Engineer: This site on the TerB family tellurite resistance protein from Maribacter sp. mixes greasy helical side chains with lysines and glutamates. A binder has to cover the nonpolar surface while leaving those charges water or a partner.

The target sequence is MENIKEKLHHNLGKLFYAVAMADKKIEVEEITVFKTEIRNRWGDPDVKQNELAVKGHHEIINVFTQLQAITAESDSCFNEFSEFYNEHKNLFSTDIKKRIWNTAQAIALSFAHKNKSELILLAKLKILLEK

The starting three-helix minibinder is SEEERELREAKKELKALLKEIYREIKDPERIAAIIETLIELLDRMIDDVEEDDDGDDDERRRLYRMYEELKEVLKELYGEFIKELRRRRRRRR

Structure prediction before any mutation:
Amino acid sequence: MENIKEKLHHNLGKLFYAVAMADKKIEVEEITVFKTEIRNRWGDPDVKQNELAVKGHHEIINVFTQLQAITAESDSCFNEFSEFYNEHKNLFSTDIKKRIWNTAQAIALSFAHKNKSELILLAKLKILLEK
Amino acid sequence: SEEERELREAKKELKALLKEIYREIKDPERIAAIIETLIELLDRMIDDVEEDDDGDDDERRRLYRMYEELKEVLKELYGEFIKELRRRRRRRR
Repeated sequence: MENIKEKLHHNLGKLFYAVAMADKKIEVEEITVFKTEIRNRWGDPDVKQNELAVKGHHEIINVFTQLQAITAESDSCFNEFSEFYNEHKNLFSTDIKKRIWNTAQAIALSFAHKNKSELILLAKLKILLEK
Repeated sequence: SEEERELREAKKELKALLKEIYREIKDPERIAAIIETLIELLDRMIDDVEEDDDGDDDERRRLYRMYEELKEVLKELYGEFIKELRRRRRRRR
């Protein structure tokens, strides 16, 4: 039985993979940047933070790696996150939504040669989080 | 051209998404906030393109034009949205 925190982090892995894979290509150096961003925002902070954000980085990175290994489709992974969000809106406090948005933006801005795909996906995410 | 097709597709997708929000959210202030956030994101993407000296000059110019054009679309929609807010205020009187 998975706890709800682990389910949240699992589905965040799907979301952040979808953002990184929006351009249908992930470069090796971008994986290192991704892991750093996840550790910084969902890892072990020096001070107490939102409990749902703490120690999520292992599961998020693990899911990302699994999805990358099978070259999962970006749109499919985003839709799975969207379904989880709609079913568990009570988990998504203002702080968690802000953290998700900032993480997704950091991933998108860190990747080389941005294009329209990442912008459209981030627009979809922002819209979802405001429903 | 390929650039023009890509831009046209991006504009169409963005407009469709915003029309869907308008139908579902019904809160003008939240819609305006979404548009403002997307403009801020585009400003950051433009800054990144301008700061990337290692990139291909043609690709950098292509991205700059695309982001600026999309930002203009968002500004136009924001303006239309403000007009709708003012129209709704008058109707409530």

Analyst: The structures and binding outcomes here are all computed predictions, not measurements. Each variant changes the binder and is compared with the template, the best design so far.

Engineer: What's L41Y/D48V/M66F likely to do to binding?

Analyst: Likely enhance it, so this becomes the template. On binder helix 2, Y41 keeps leucine's contacts with target Q105, L119 and L122 and adds A108 and L109. V48 gives up a salt bridge to target K114, while F66 keeps target N115 but leaves K116. The broad tyrosine ring plausibly covers more nonpolar surface, though no change can be credited alone.

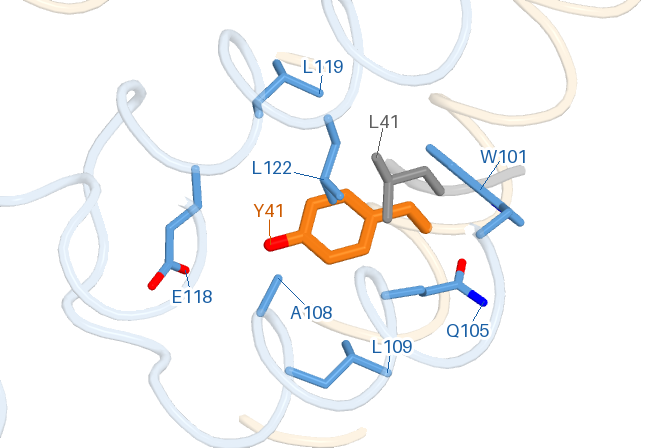
L41Y near target Q105, A108, L109, L119 and L122, with the old side chain gray, the new one orange and target residues blue. In every panel, a dashed line is a polar contact in that particular model; the discussion ignores those that don't recur across predictions.

Engineer: Is E13M/E20Y/Y41K tolerated without loss of predicted affinity?

Analyst: No, it falls sharply, and the binder can't be placed with confidence. In the template, E13 pairs with target K116, E20 has no stable partner, and Y41 lies against target leucines. Putting lysine's charge on those leucines could be costly, but that is only an inference.

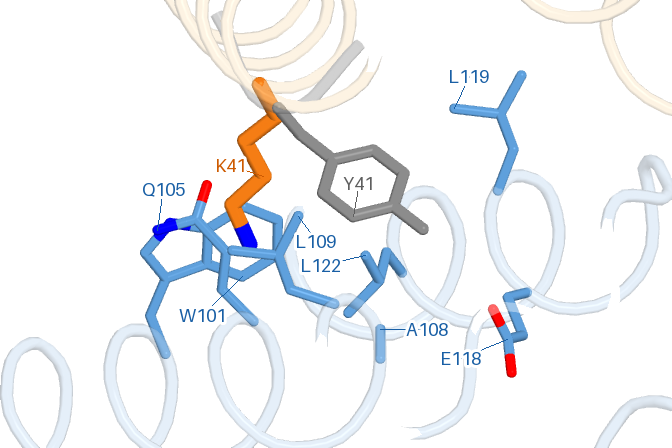
Y41K overlaid on the template's pose, near target L109, L119 and L122.

Engineer: Does R44A strengthen the binder's modelled hold on the target?

Analyst: No, predicted binding gets weaker. Binder R44 lies along target Q105 and L109, whereas alanine reaches only L109. A longer side chain probably covers this part of the target helix better.

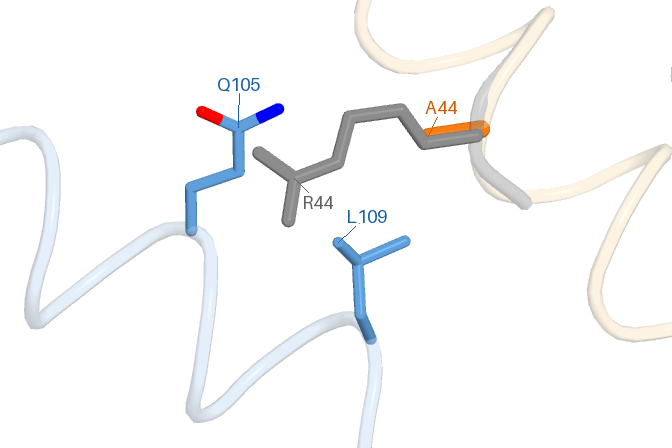
R44A beside target Q105 and L109.

Engineer: What's I21M expected to do to binding?

Analyst: Likely nothing, so the template stays. Both side chains rest on target I127 from binder helix 1, suggesting that a branched or a flexible nonpolar group can serve here.

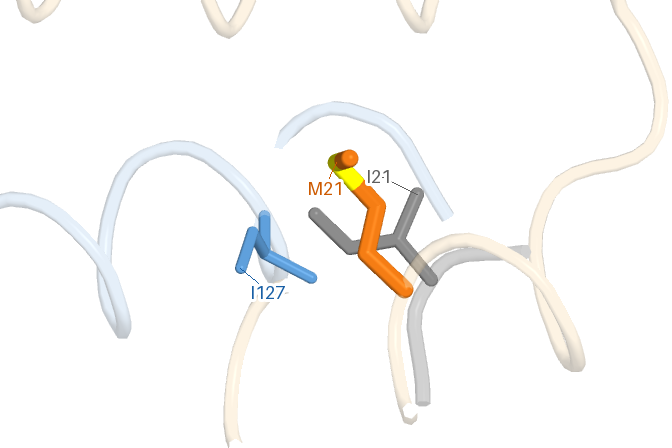
I21M beside target I127.

Engineer: Does predicted affinity hold up with L14W/I21V/I25F?

Analyst: No, much of it is lost. On helix 1, residue 14 moves from target I120 to L119 and A123, V21 still meets target I127, and F25 touches target K131 as well as E130. Elsewhere, contacts with target K116, Q105 and N115 disappear. The added rings may prop the helices apart, although their effects aren't separable.

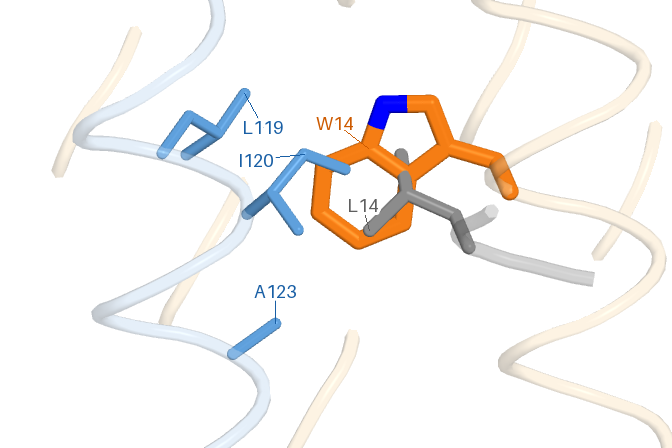
L14W among target L119, I120 and A123.

Engineer: Does F66L tighten the modelled grip?

Analyst: No, binding is predicted to weaken. Leucine on helix 3 meets target N115 just as phenylalanine does, so the contacts don't explain the loss. A flat ring may simply fit that loop better.

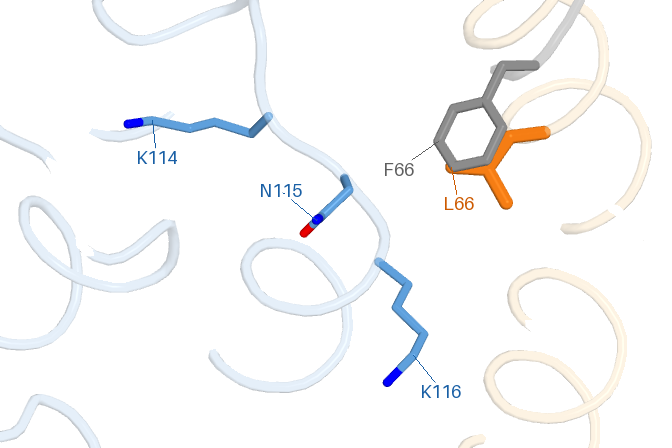
F66L beside target K114, N115 and K116.

Engineer: What's the predicted effect of L38F?

Analyst: Greatly diminished binding. Binder L38, on helix 2, sits against target L119, L122 and A123. Phenylalanine also reaches target W101 and K126, but binder E13, I34 and F66 each lose a contact. Target A123 is tiny, allowing a close approach that a ring probably obstructs. Touching more residues needn't mean fitting better.

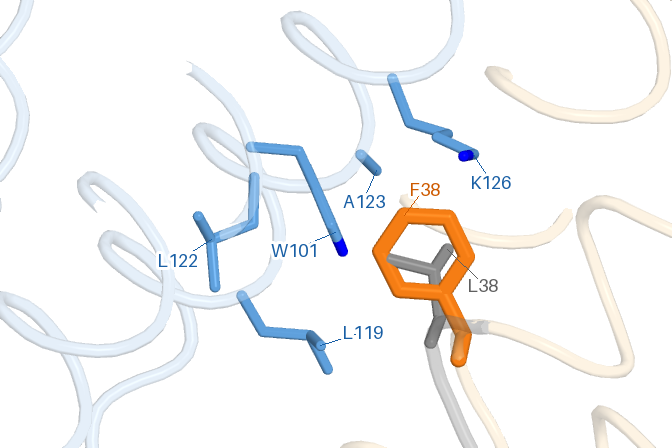
L38F among target W101, L119, L122, A123 and K126.

Engineer: Is L14V tolerated without a predicted cost?

Analyst: No, computed affinity drops. Binder L14 rests against target I120, while the shorter valine only grazes I120 and L119. It likely leaves the nonpolar seam underfilled, and valine is also less comfortable in a helix.

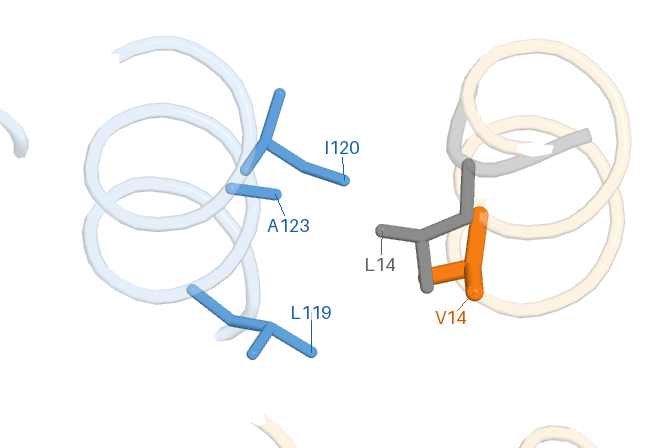
L14V near target L119, I120 and A123.

Engineer: Does T37I strengthen modelled binding?

Analyst: No, the prediction stays roughly where it was, and the template keeps threonine. Either residue on helix 2 lies against target W101 and K126. Trading the hydroxyl for more hydrocarbon reaches no new partner, which may be why it buys nothing.

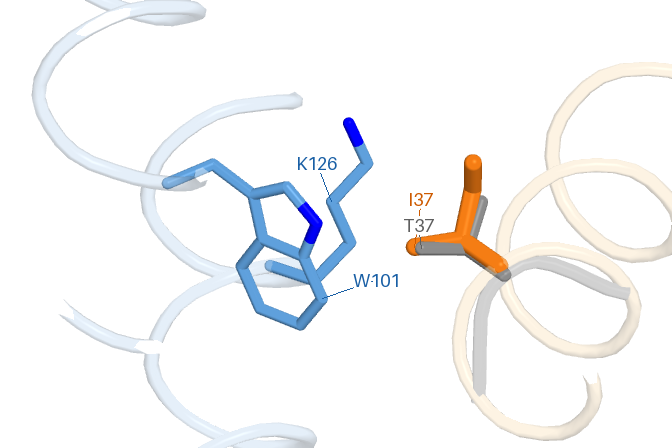
T37I beside target W101 and K126.

Engineer: What's E9H/I25M/R44K likely to do?

Analyst: Likely nothing to computed binding, so it isn't carried forward. H9 lets go of target K116, M25 only brushes target E130, and K44 keeps target L109 but not Q105. Binder E13 loses its salt bridge to target K116 while binder E6 gains one, so neighboring acids may stand in for each other.

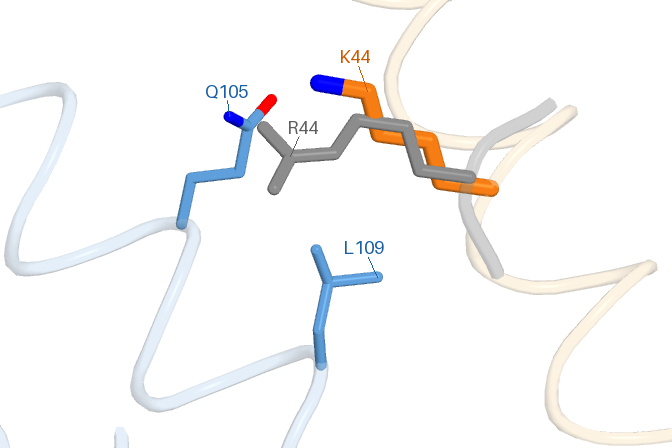
R44K beside target Q105 and L109.

Engineer: Can the template take E13R/L38M/L42I without losing predicted affinity?

Analyst: No, the loss is large. M38 and I42 keep the target partners their leucines had. R13 still meets target I120, but forfeits the salt bridge to K116 and brings positive charge near target K124. Binder R30 also loses its bridge to target E130. Repulsion is a reasonable suspect, though the altered nonpolar shapes could contribute.

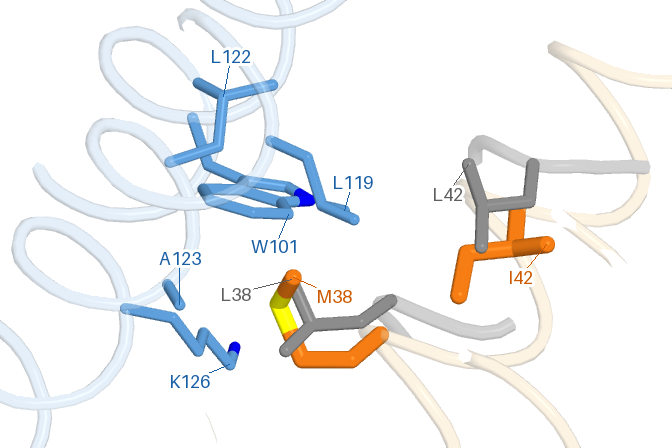
L38M/L42I near target L119, L122 and A123.

Engineer: Does E6Q/A10L/R30L give a firmer modelled hold?

Analyst: No, predicted binding gets much weaker. L30 still touches target E130, but lacks arginine's salt bridge and its hydrogen bond to that residue's backbone. On helix 1, Q6 loses a faint contact, and L10 extends past target K116 to L119 and I120, while binder L42 leaves target L119. Lost polar anchoring, crowding or both could be responsible.

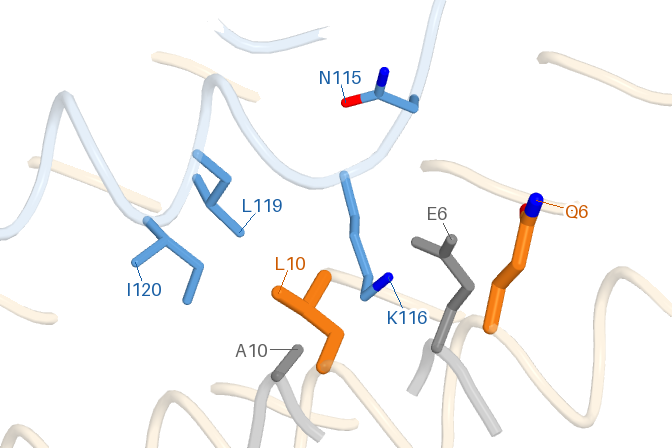
E6Q/A10L near target N115, K116, L119 and I120.

Engineer: What's E6K/E9R/I34G expected to do to binding?

Analyst: Likely diminish it severely, with no reliable bound arrangement emerging. In the template, E6 and E9 lie by target K116, and I34 spans target K126, I127 and E130. The changes put positive charges near a lysine and swap a packing side chain for helix-loosening glycine. Either could plausibly hurt.

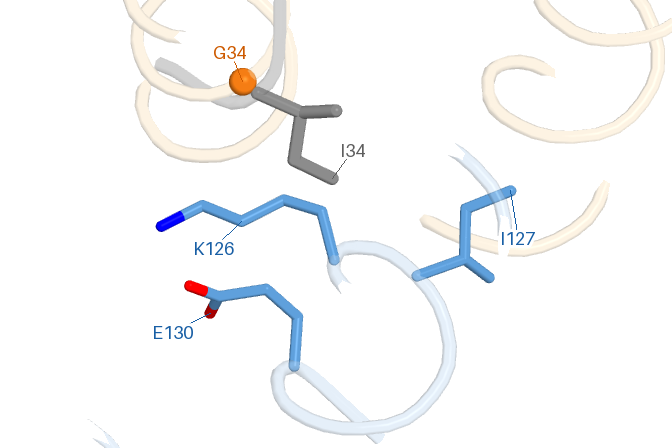
I34G near target K126, I127 and E130.

Engineer: Is R44Q/F66H/L70Y tolerated?

Analyst: Yes, with predicted affinity about unchanged, so the template stays. Q44 hydrogen-bonds to target Q105, H66 to the backbone of target N115, and Y70 touches target K116 as well as L119. Meanwhile, binder E13 and E24 lose their salt bridges to target K116 and K131. Gains and losses may cancel, particularly as new hydrogen bonds must replace those made with water.

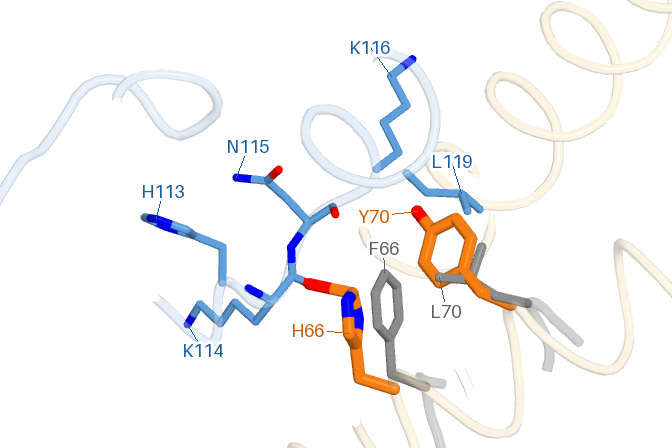
F66H/L70Y near target K114, N115, K116 and L119.

Engineer: Does E3D strengthen the modelled hold?

Analyst: Yes, it strengthens predicted binding, and this becomes the template. Neither acid, near the start of helix 1, makes a lasting target contact. Binder I21 newly touches target K131, but that is far away, so the contacts offer no direct explanation.

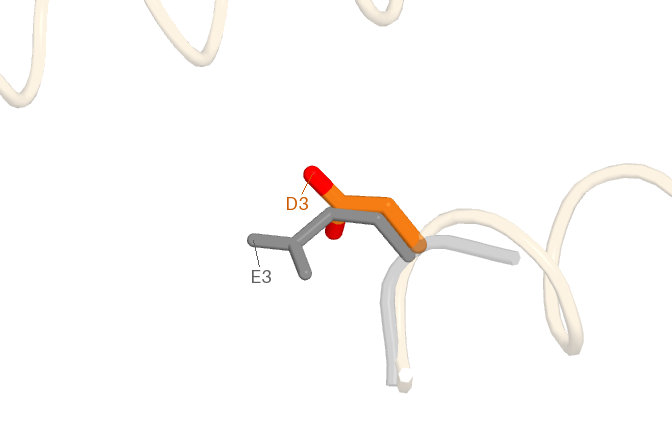
E3D on the binder, with no target residue close enough to draw.

Engineer: What's L63F likely to do?

Analyst: Diminish computed binding greatly. On helix 3, L63 rests on target K114, whereas phenylalanine meets H113 and K116. Target K116 then pairs with binder D3 and E6, abandoning E9, A10 and E13. The ring may disturb how this target loop seats, and the new salt bridges apparently don't compensate.

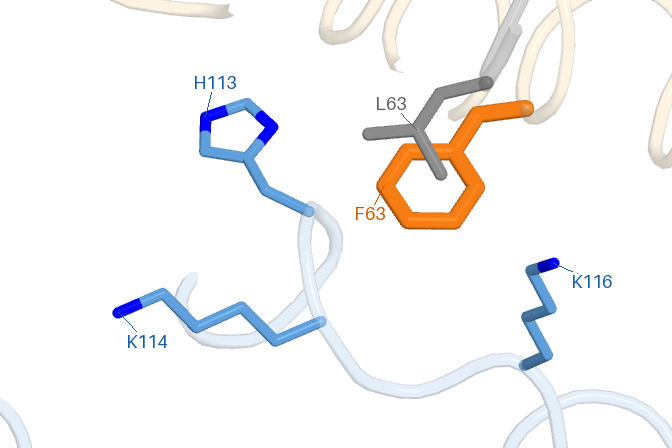
L63F beside target H113, K114 and K116.

Engineer: Is predicted affinity preserved with R44M/L63F/R90A?

Analyst: No, it drops steeply. M44 touches target Q105 as well as L109, F63 stays on target K114 this time, and binder position 90 has no persistent partner either way. Binder R30 loses its salt bridge to target E130. L63F is the leading suspect because it does harm alone, so this says little about the other changes.

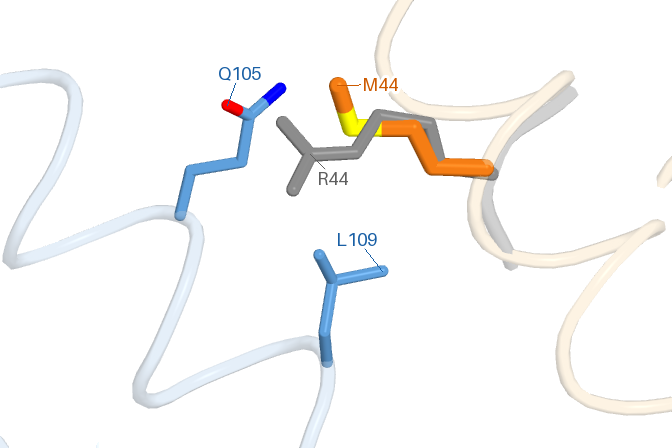
R44M beside target Q105 and L109.

Engineer: Does M45W strengthen modelled binding?

Analyst: No, it is predicted to be far weaker. Both side chains reach from helix 2 to target L109 and A112, so the contacts leave this unexplained. Perhaps rigid tryptophan can't settle where flexible methionine does.

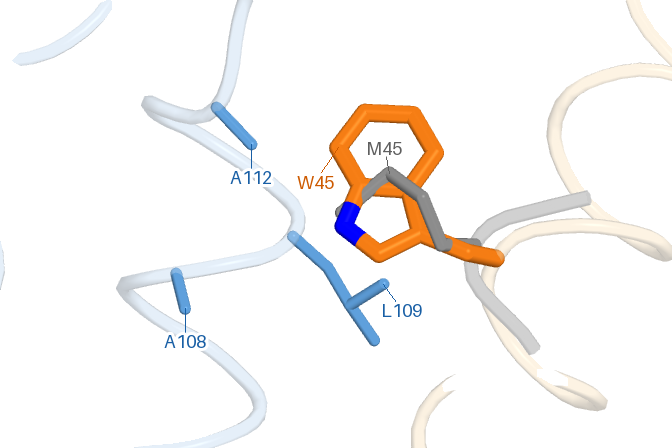
M45W near target A108, L109 and A112.

Engineer: Which design comes out best overall?

Analyst: The one carrying E3D/L41Y/D48V/M66F. It is predicted to bind better than the start, and its interface is modelled with confidence.

Its sequence is SEDERELREAKKELKALLKEIYREIKDPERIAAIIETLIEYLDRMIDVVEEDDDGDDDERRRLYRFYEELKEVLKELYGEFIKELRRRRRRRR

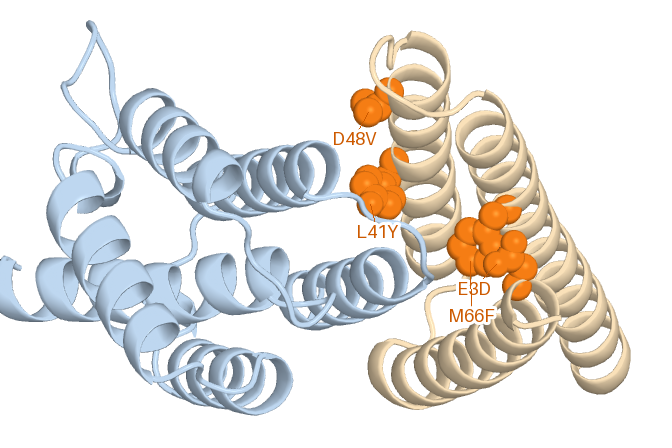
The final complex, with the target pale blue, the binder pale orange and the E3D/L41Y/D48V/M66F side chains as orange spheres.

Engineer: So what does this target want from a binder?

Analyst: The predictions favor a closely fitted nonpolar center. Binder L14, L38 and L42 cover target L119, I120 and A123, while binder I21 and I34 cover target I127. Next to them, the favored design has aromatic Y41 and flexible M45 over target L109, with L63 and a ring at 66 against the target's loop. Binder position 44 seems to prefer something longer than alanine, and 21 and 37 allow some latitude. Aspartate is favored at 3, for no evident reason.

Around that center, the favored design matches charges: binder E13 with target K116, binder E24 with target K131, and binder R30 with target E130. The first two bridges can be lost without predicted cost when other contacts form.

The predictions argue against extra bulk at binder 38, 45 and 63, and against shortening 14. Less certainly, because the changes come in groups, they also disfavor positive charge at 41 or facing the target's lysines, crowding at 10 and 14, and removing R30 or I34.